Biochemist: A binder that meets exposed strands and loops has to repay the cost of stripping water from their polar groups while fitting the greasy side chains between them. That is the problem on this bacterial cupin type-2 domain-containing protein.

The target sequence is MRTTLIAIFLTMMMGTCMAQSKLAGTKRTDLQRHDLSAPGREAIQVRVDFDPGFASPRHTHPGEEIIYVLEGTLEYDVDGKAPVTLKAGEVLFIPAETVHAAKNVGTSNAVELATYVVEKGKPLITVVK

The starting minibinder is SNFRLSNDESKPEQAERYIREREEELARLLAGPDAGSEAGRARIRELEEDLEMLAVMKAWLAP

Structure prediction before any mutation:
Amino acid sequence: MRTTLIAIFLTMMMGTCMAQSKLAGTKRTDLQRHDLSAPGREAIQVRVDFDPGFASPRHTHPGEEIIYVLEGTLEYDVDGKAPVTLKAGEVLFIPAETVHAAKNVGTSNAVELATYVVEKGKPLITVVK
Amino acid sequence: SNFRLSNDESKPEQAERYIREREEELARLLAGPDAGSEAGRARIRELEEDLEMLAVMKAWLAP
Repeated sequence: MRTTLIAIFLTMMMGTCMAQSKLAGTKRTDLQRHDLSAPGREAIQVRVDFDPGFASPRHTHPGEEIIYVLEGTLEYDVDGKAPVTLKAGEVLFIPAETVHAAKNVGTSNAVELATYVVEKGKPLITVVK
Repeated sequence: SNFRLSNDESKPEQAERYIREREEELARLLAGPDAGSEAGRARIRELEEDLEMLAVMKAWLAP
């Protein structure tokens, strides 16, 4: 009786935790960050993983973003341009302060290598509705 | 209904405030007579959409 109740409780707790993790749908891994020889600027590289169907919010950076798609299929919506769908090996340039979003439109994990060339001392990410 | 958030460490509480405000209003609407009206249901949907978006924004901003 007590062992059965403990097993049910643990199963419920694990199920709840996994559901919350799935709703997050993305993971960022910091790779490197260095000051540039250009005054006041830095380079930042991040690996961003997208679960199938995950869409980032609309957001901006205080400088340029260079994207290399490492895995899967990502659709990019960049304000002022038609949406583009990129596969592994394809690249995208996003101008400074340009609102954009990314969505995994595939059925497996998608990955971008994001390279930011940005102003030091400002937040890297600003999200907008 | 527009949101603007950044990963500026000087404002770590702003997203939580936006969420708390909407959760409180949602609870009031659901407990009251307005939950049965068209205007009340429309506001409930708007609050639920805002809360979902705020959760995604927090996830995107997380270190």

Structural biologist: The structures and binding effects are all model predictions, so experiments might show something different.

Biochemist: The first round gives the binder glutamine in place of Met57, tyrosine in place of Trp60 and lysine in place of Leu61. What happens?

Structural biologist: These second-helix residues cover a largely nonpolar target patch: Met57 touches Pro57 and Val127, Trp60 lies against Phe54, Pro57 and His59, and Leu61 meets Ile125. The mutations are expected to reduce affinity. No reliable pose emerges, perhaps because polar groups suit that patch poorly. The starting design stays.

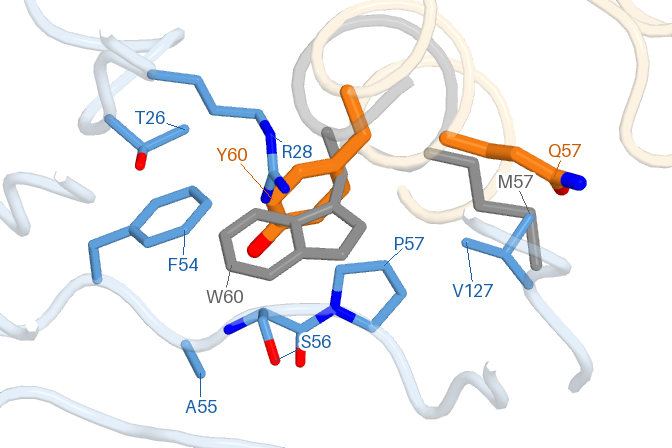
Tyrosine in place of Trp60 and glutamine in place of Met57 are overlaid on the earlier pose near target Phe54, Pro57 and Val127, with old side chains gray, new ones orange and target residues blue. In every panel, a dashed line is a polar contact in that particular model; the text counts only contacts that most of the models share.

Biochemist: What about arginine in place of Ala62, which only grazes target Arg28?

Structural biologist: That is expected to enhance affinity greatly, and becomes the current lead. Arg62 forms a salt bridge with target Asp51 and hydrogen bonds to the backbone of Leu23, Thr26 and Arg28, apparently outweighing repulsion from nearby Lys22. The pose shifts, and binder Phe3 now pairs with target Val127.

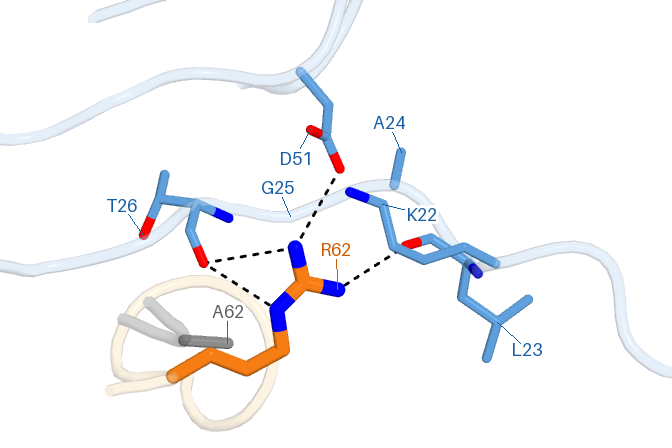
Arginine in place of Ala62 appears in the new pose with target Lys22, Leu23, Thr26 and Asp51.

Biochemist: And histidine in place of Arg62, the partner of target Asp51?

Structural biologist: It is expected to reduce affinity sharply. Histidine finds no lasting contact, and the binder's strand slips back to its earlier pairing. Shorter and mostly neutral, it probably cannot replace the salt bridge.

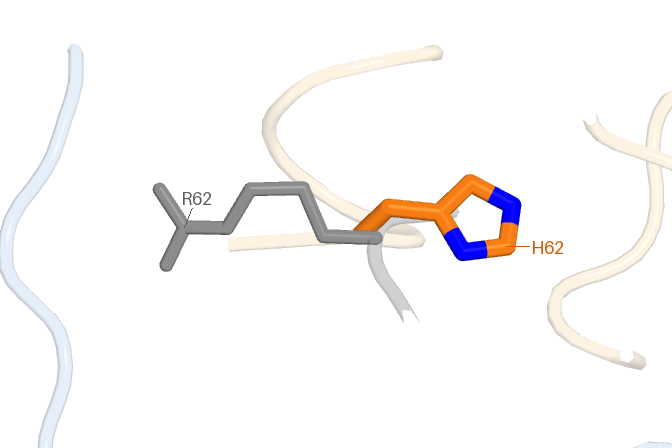
Histidine in place of Arg62 is shown in the new pose, with no target residue near enough to draw.

Biochemist: Next come methionine in place of Asn2, tyrosine in place of Phe3 and glutamine in place of Glu46.

Structural biologist: Asn2 touches target Thr126 and Val128, Phe3 pairs with Val127, and Glu46 has no regular partner. Together the mutations are expected to reduce affinity greatly. The binder's placement becomes uncertain, so contacts cannot identify the cause.

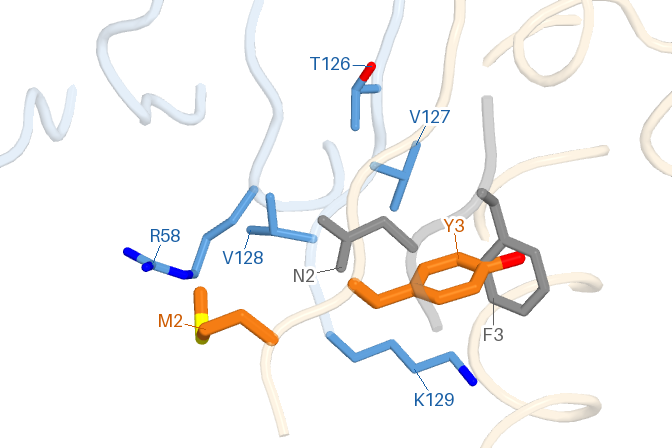
Tyrosine in place of Phe3 and methionine in place of Asn2 are overlaid near target Thr126 through Lys129.

Biochemist: How about valine in place of Arg4, tyrosine in place of Lys11 and phenylalanine in place of Trp60?

Structural biologist: Arg4 rests against target Pro123 and Thr126, while Lys11 and Trp60 both reach Ile125. This set is expected to reduce affinity substantially. Tyr11 gains a hydrogen bond to the target's Leu124 backbone, but Val4 loses Thr126 and Phe60 loses Ile125. Thinner packing may be responsible.

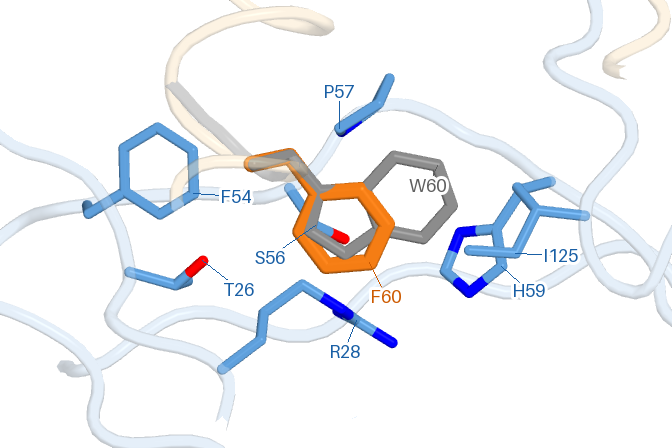
Phenylalanine in place of Trp60 appears in the new pose with target Phe54, Pro57, His59 and Ile125.

Biochemist: Then tyrosine in place of Asn2, alanine in place of Asp8 and aspartate in place of Glu46?

Structural biologist: Asn2 lies on the target's terminal strand, Asp8 forms a salt bridge with target Arg33, and Glu46 is unengaged. The round is expected to reduce affinity severely, leaving no dependable pose. Removing the bridging charge could contribute.

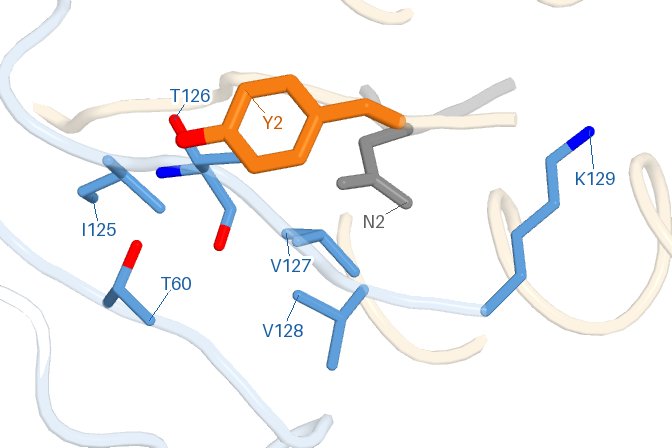
Tyrosine in place of Asn2 is overlaid near target Thr126 and Val128.

Biochemist: What follows from arginine in place of Met57, serine in place of Ala59 and phenylalanine in place of Leu61?

Structural biologist: Met57 covers target Val127, Ala59 meets Thr26 and Phe54, and Leu61 only brushes the surface. These mutations are expected to reduce affinity greatly. No clear pose results; a charge against nonpolar Val127 is one plausible cause.

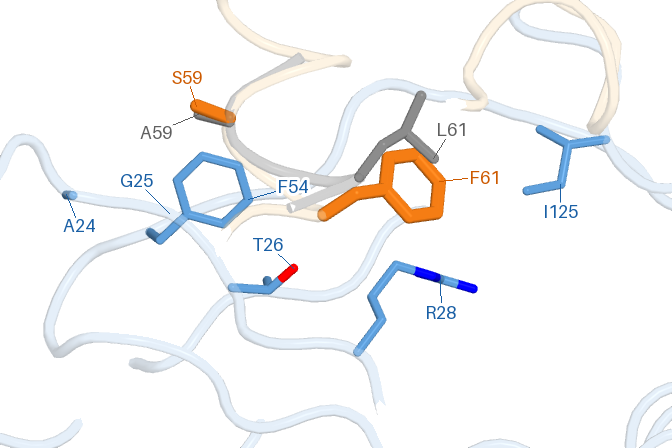
Serine in place of Ala59 and phenylalanine in place of Leu61 are overlaid near target Thr26, Arg28, Phe54 and Ile125.

Biochemist: Consider tryptophan in place of Arg4, with leucine in place of both Ser6 and Asn7.

Structural biologist: Arg4 contacts target Pro123, Ser6 skims it, and Asn7 meets Arg33 and Leu124. The combination is expected to reduce affinity steeply, with placement unresolved. So much nonpolar bulk may disturb the binder's strand and loop.

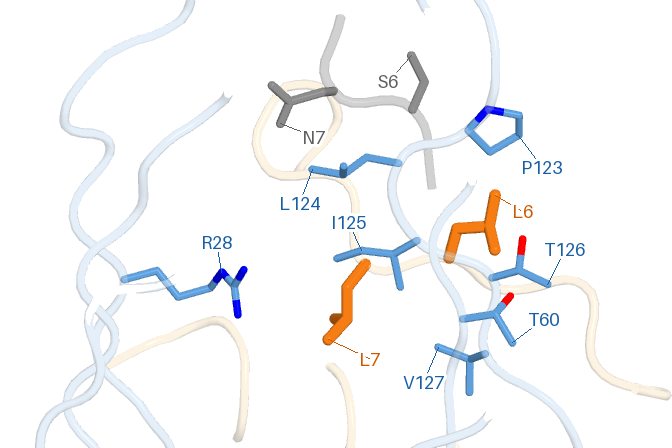
Leucines in place of Ser6 and Asn7 are overlaid near target Pro123, Leu124 and Ile125.

Biochemist: And phenylalanine in place of Leu5, arginine in place of Asn7 and glutamate in place of Asp50?

Structural biologist: Leu5 pairs with the backbone of target Leu124 and Ile125, Asn7 adjoins Arg33, and Asp50 bridges to Lys129. This round is expected to reduce affinity greatly and gives no trustworthy pose. Binder Arg7 might repel target Arg33, though nothing isolates that effect.

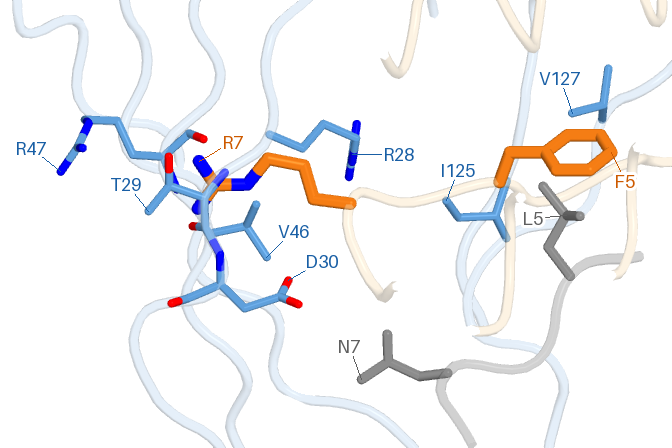
Arginine in place of Asn7 and phenylalanine in place of Leu5 are overlaid near target Arg28, Asp30 and Ile125.

Biochemist: What of proline in place of both Arg4 and Leu5, plus isoleucine in place of Leu61?

Structural biologist: Arg4 and Leu5 run along target Pro123 through Thr126, while Leu61 hardly engages. The mutations are expected to reduce affinity drastically, with no settled pose. Proline lacks a backbone amide hydrogen, so it probably disrupts strand pairing.

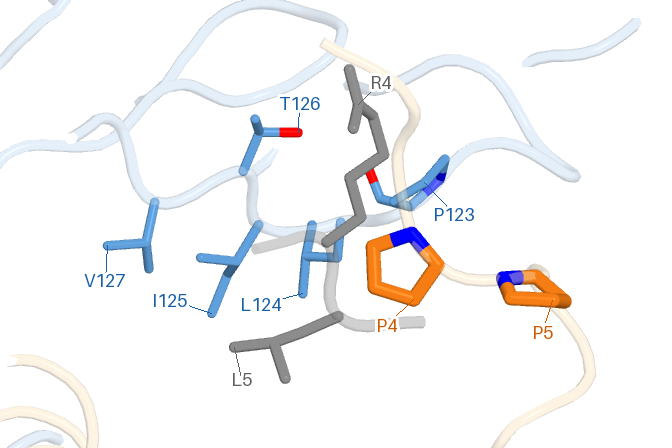
Prolines in place of Arg4 and Leu5 are overlaid beside target Pro123 through Val127.

Biochemist: Suppose the only mutation is phenylalanine in place of Trp60, which spans target Phe54, Ser56, Pro57, His59 and Ile125.

Structural biologist: That alone is expected to reduce affinity greatly. Unlike the earlier Phe60 variant, this one cannot be placed reliably. The patch seems to need the larger indole ring, consistent with the tyrosine round too.

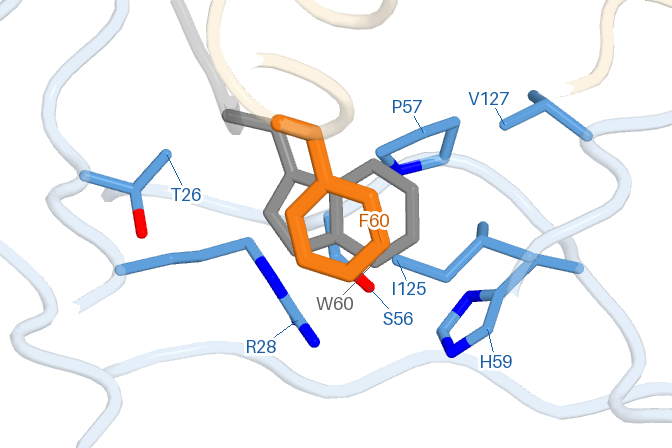
Phenylalanine in place of Trp60 is shown with target Ser56, Pro57, His59 and Ile125.

Biochemist: Now serine in place of Asn2, methionine in place of Leu5 and arginine in place of Met53?

Structural biologist: Asn2 touches target Thr126, Leu5 covers Ile125, and Met53 lies against Val127 and Lys129. The set is expected to reduce affinity sharply. The pose is uncertain, but a positive charge beside target Lys129 could be unfavorable.

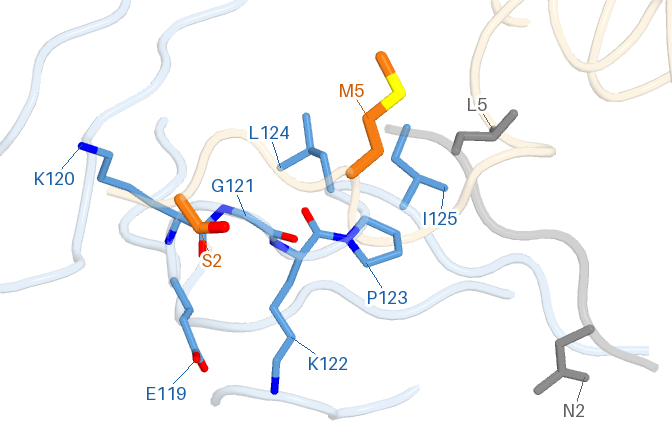
Serine in place of Asn2 and methionine in place of Leu5 are overlaid with target Glu119 through Ile125.

Biochemist: What about phenylalanine in place of Leu5, glutamine in place of Asn7 and alanine in place of Glu13?

Structural biologist: Leu5 sits on target Ile125, Asn7 meets Arg33 and Leu124, and Glu13 has no persistent contact. This is expected to enhance affinity, and all three mutations join the current lead. Phe5 keeps the backbone pairing and reaches target Val127, which binder Met53 releases. Gln7 adds a hydrogen bond to target Asp30 and touches Ile44. Longer reach may help at both positions, but their contributions cannot be separated.

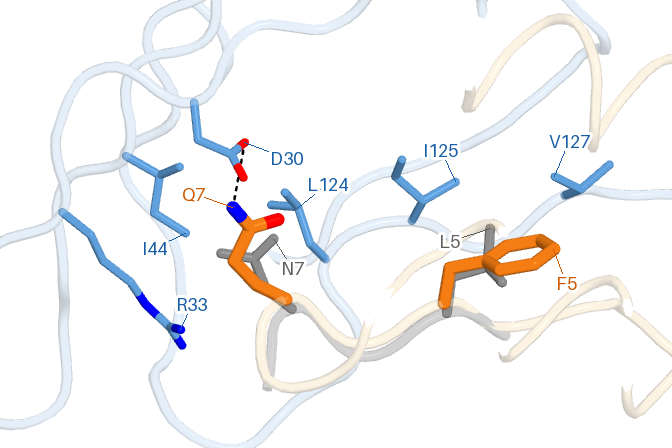
Phenylalanine in place of Leu5 and glutamine in place of Asn7 are shown with target Asp30, Ile44, Ile125 and Val127.

Biochemist: Then lysine in place of Ser1, proline in place of Asp50 and lysine in place of Arg62?

Structural biologist: Ser1 and Asp50 both hold target Lys129, and Arg62 bridges to Asp51. These changes are expected to reduce affinity severely, without a convincing pose. Proline may distort the helix while removing a salt bridge, and lysine may not reproduce arginine's hydrogen bonding.

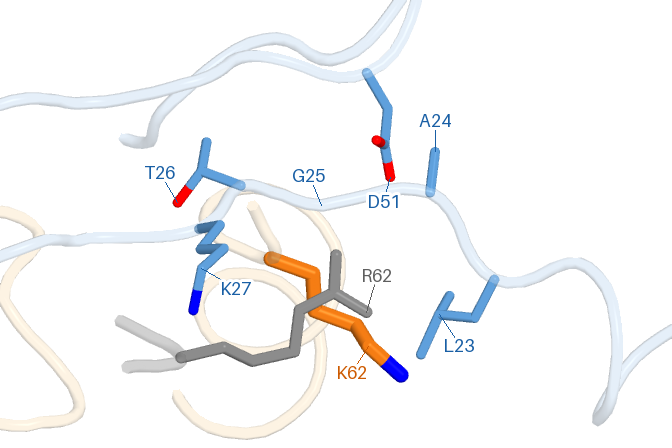
Lysine in place of Arg62 is overlaid near target Gly25, Thr26 and Asp51.

Biochemist: How do proline in place of Val56, phenylalanine in place of Trp60 and alanine in place of Arg62 fare?

Structural biologist: Val56 and Trp60 share target Phe54 and Pro57, while Arg62 engages Asp51. The round is expected to reduce affinity greatly. No firm pose emerges, plausibly because the indole and the arginine, each favored in single comparisons, disappear together.

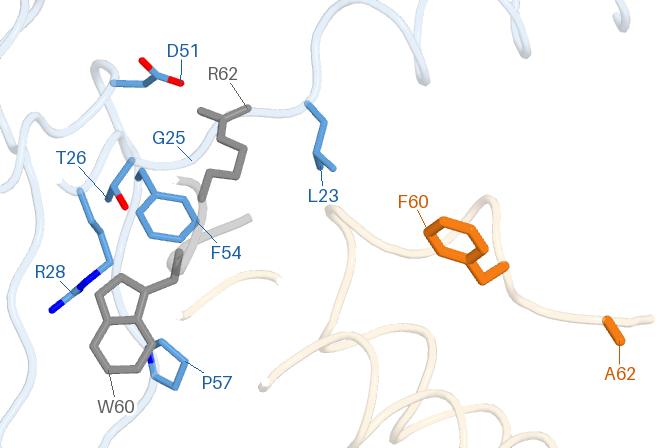
Phenylalanine in place of Trp60 and alanine in place of Arg62 are overlaid near target Asp51, Phe54 and Pro57.

Biochemist: Next are tyrosine in place of Phe5, valine in place of Lys11 and leucine in place of Met53.

Structural biologist: Phe5 and Lys11 contact target Ile125, and Met53 touches Lys129. The trio is expected to reduce affinity substantially. Leu53 gains target Pro57 and Val127, but Tyr5 loses the strand pairing, Val11 disengages, and binder Gln7 leaves target Asp30. Tyrosine's hydroxyl may fit this nonpolar spot poorly.

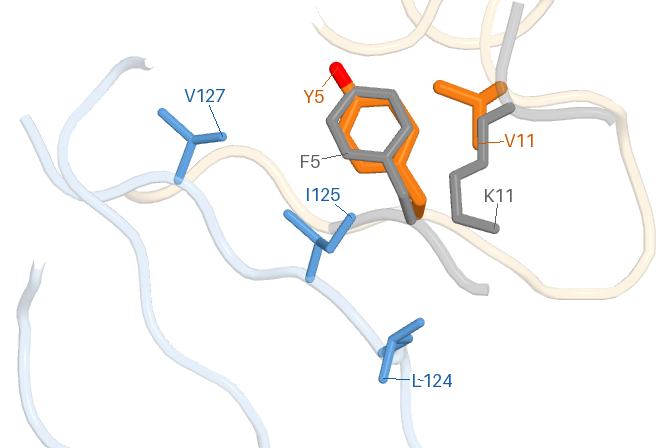
Tyrosine in place of Phe5 and valine in place of Lys11 are shown with target Leu124, Ile125 and Val127.

Biochemist: And aspartate in place of both Asn2 and Phe5, with tyrosine in place of Arg62?

Structural biologist: Asn2 and Phe5 both touch target Val127, and Arg62 pairs with Asp51. This is expected to reduce affinity steeply, leaving the placement doubtful. Charges against a nonpolar strand and loss of the salt bridge are both likely costs.

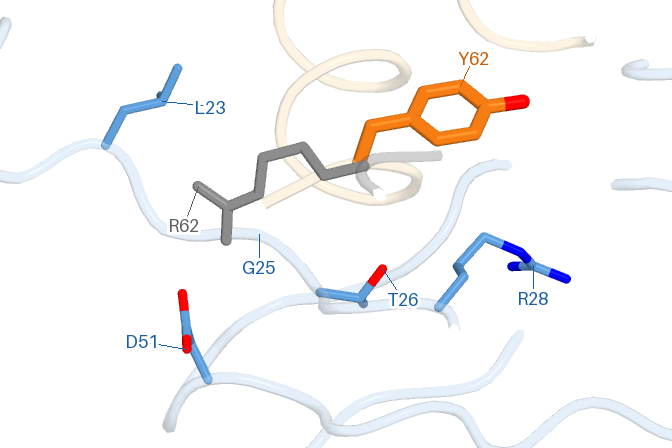
Tyrosine in place of Arg62 is overlaid near target Thr26, Arg28 and Asp51.

Biochemist: What of valine in place of Arg4, valine in place of Ala15 and phenylalanine in place of Leu61?

Structural biologist: Arg4 lies on target Pro123 and Thr126, Ala15 has no steady partner, and Leu61 now touches Arg28. The mutations are expected to enhance affinity, and all enter the current lead. Val4 keeps the same partners, Phe61 adds target Ile125, and Trp60 gains Thr26, although Arg62 loses its hydrogen bonds to the target backbone. Fuller packing and valine's preference for strands may explain the gain. Val4 and Phe61 each appear in earlier losing sets, so their company evidently matters.

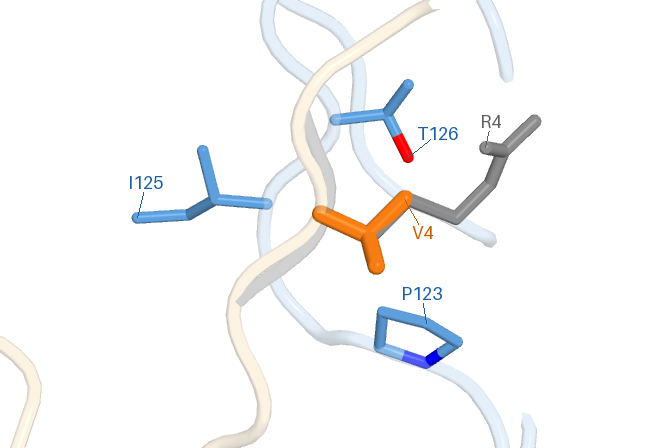
Valine in place of Arg4 is shown with target Pro123, Ile125 and Thr126.

Biochemist: And proline in place of Arg62, which still touches target Gly25 and bridges to Asp51?

Structural biologist: It is expected to reduce affinity, so arginine stays. Pro62 settles against target Thr26 and Arg28, which probably fails to repay the lost salt bridge. Binder Gln7 also loses its bond to target Asp30, and Trp60 its packing against Thr26.

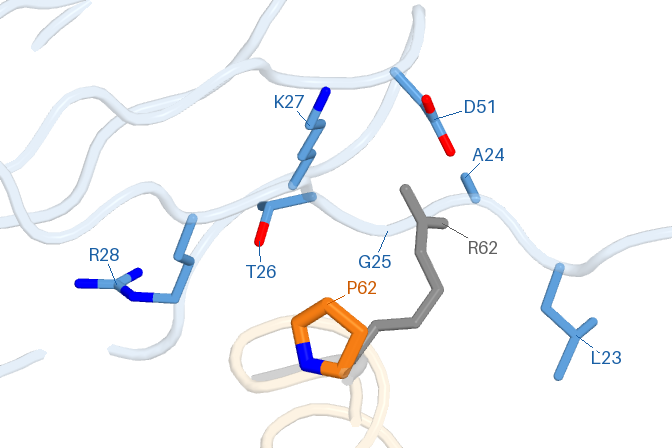
Proline in place of Arg62 is shown with target Gly25, Thr26, Arg28 and Asp51.

Biochemist: Which design comes out best overall?

Structural biologist: The one carrying Val4, Phe5, Gln7, Ala13, Val15, Phe61 and Arg62. Together these are expected to enhance affinity greatly over the start, and the interface is predicted with confidence.

Its sequence is SNFVFSQDESKPAQVERYIREREEELARLLAGPDAGSEAGRARIRELEEDLEMLAVMKAWFRP

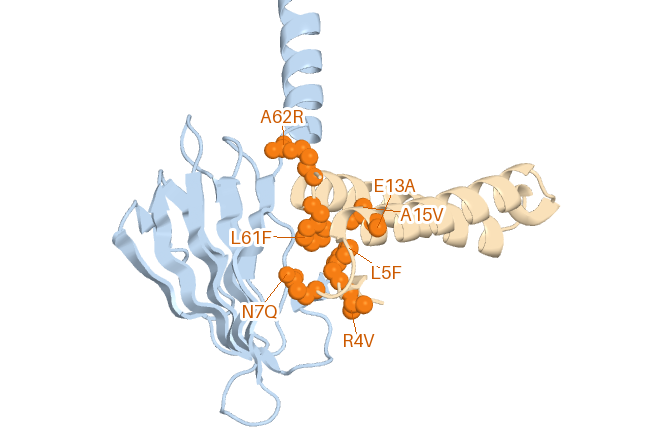
The whole final complex shows the target in pale blue and the binder in pale orange, with side chains that differ from the start as orange spheres.

Biochemist: So what does this target want from a binder?

Structural biologist: The predictions favor a strand whose backbone, at binder Phe3 and Phe5, pairs with target Leu124, Ile125 and Val127, flanked by nonpolar packing from binder Val56, Met57 and Phe61. The clearest side-chain preferences, each backed by single mutations, are tryptophan at 60 for the patch around target Phe54 and Pro57, and arginine at 62 for target Asp51. Combined mutations give weaker support for a polar rim: binder Gln7 to target Asp30, Asp8 to Arg33, and Asp50 to Lys129.

The predictions disfavor a smaller ring at 60 and replacing arginine at 62. With less certainty about individual causes, they also disfavor prolines within the binder's strand or second helix, charged or polar groups against target Ile125 and Val127, and new positive charges beside target Arg33 or Lys129.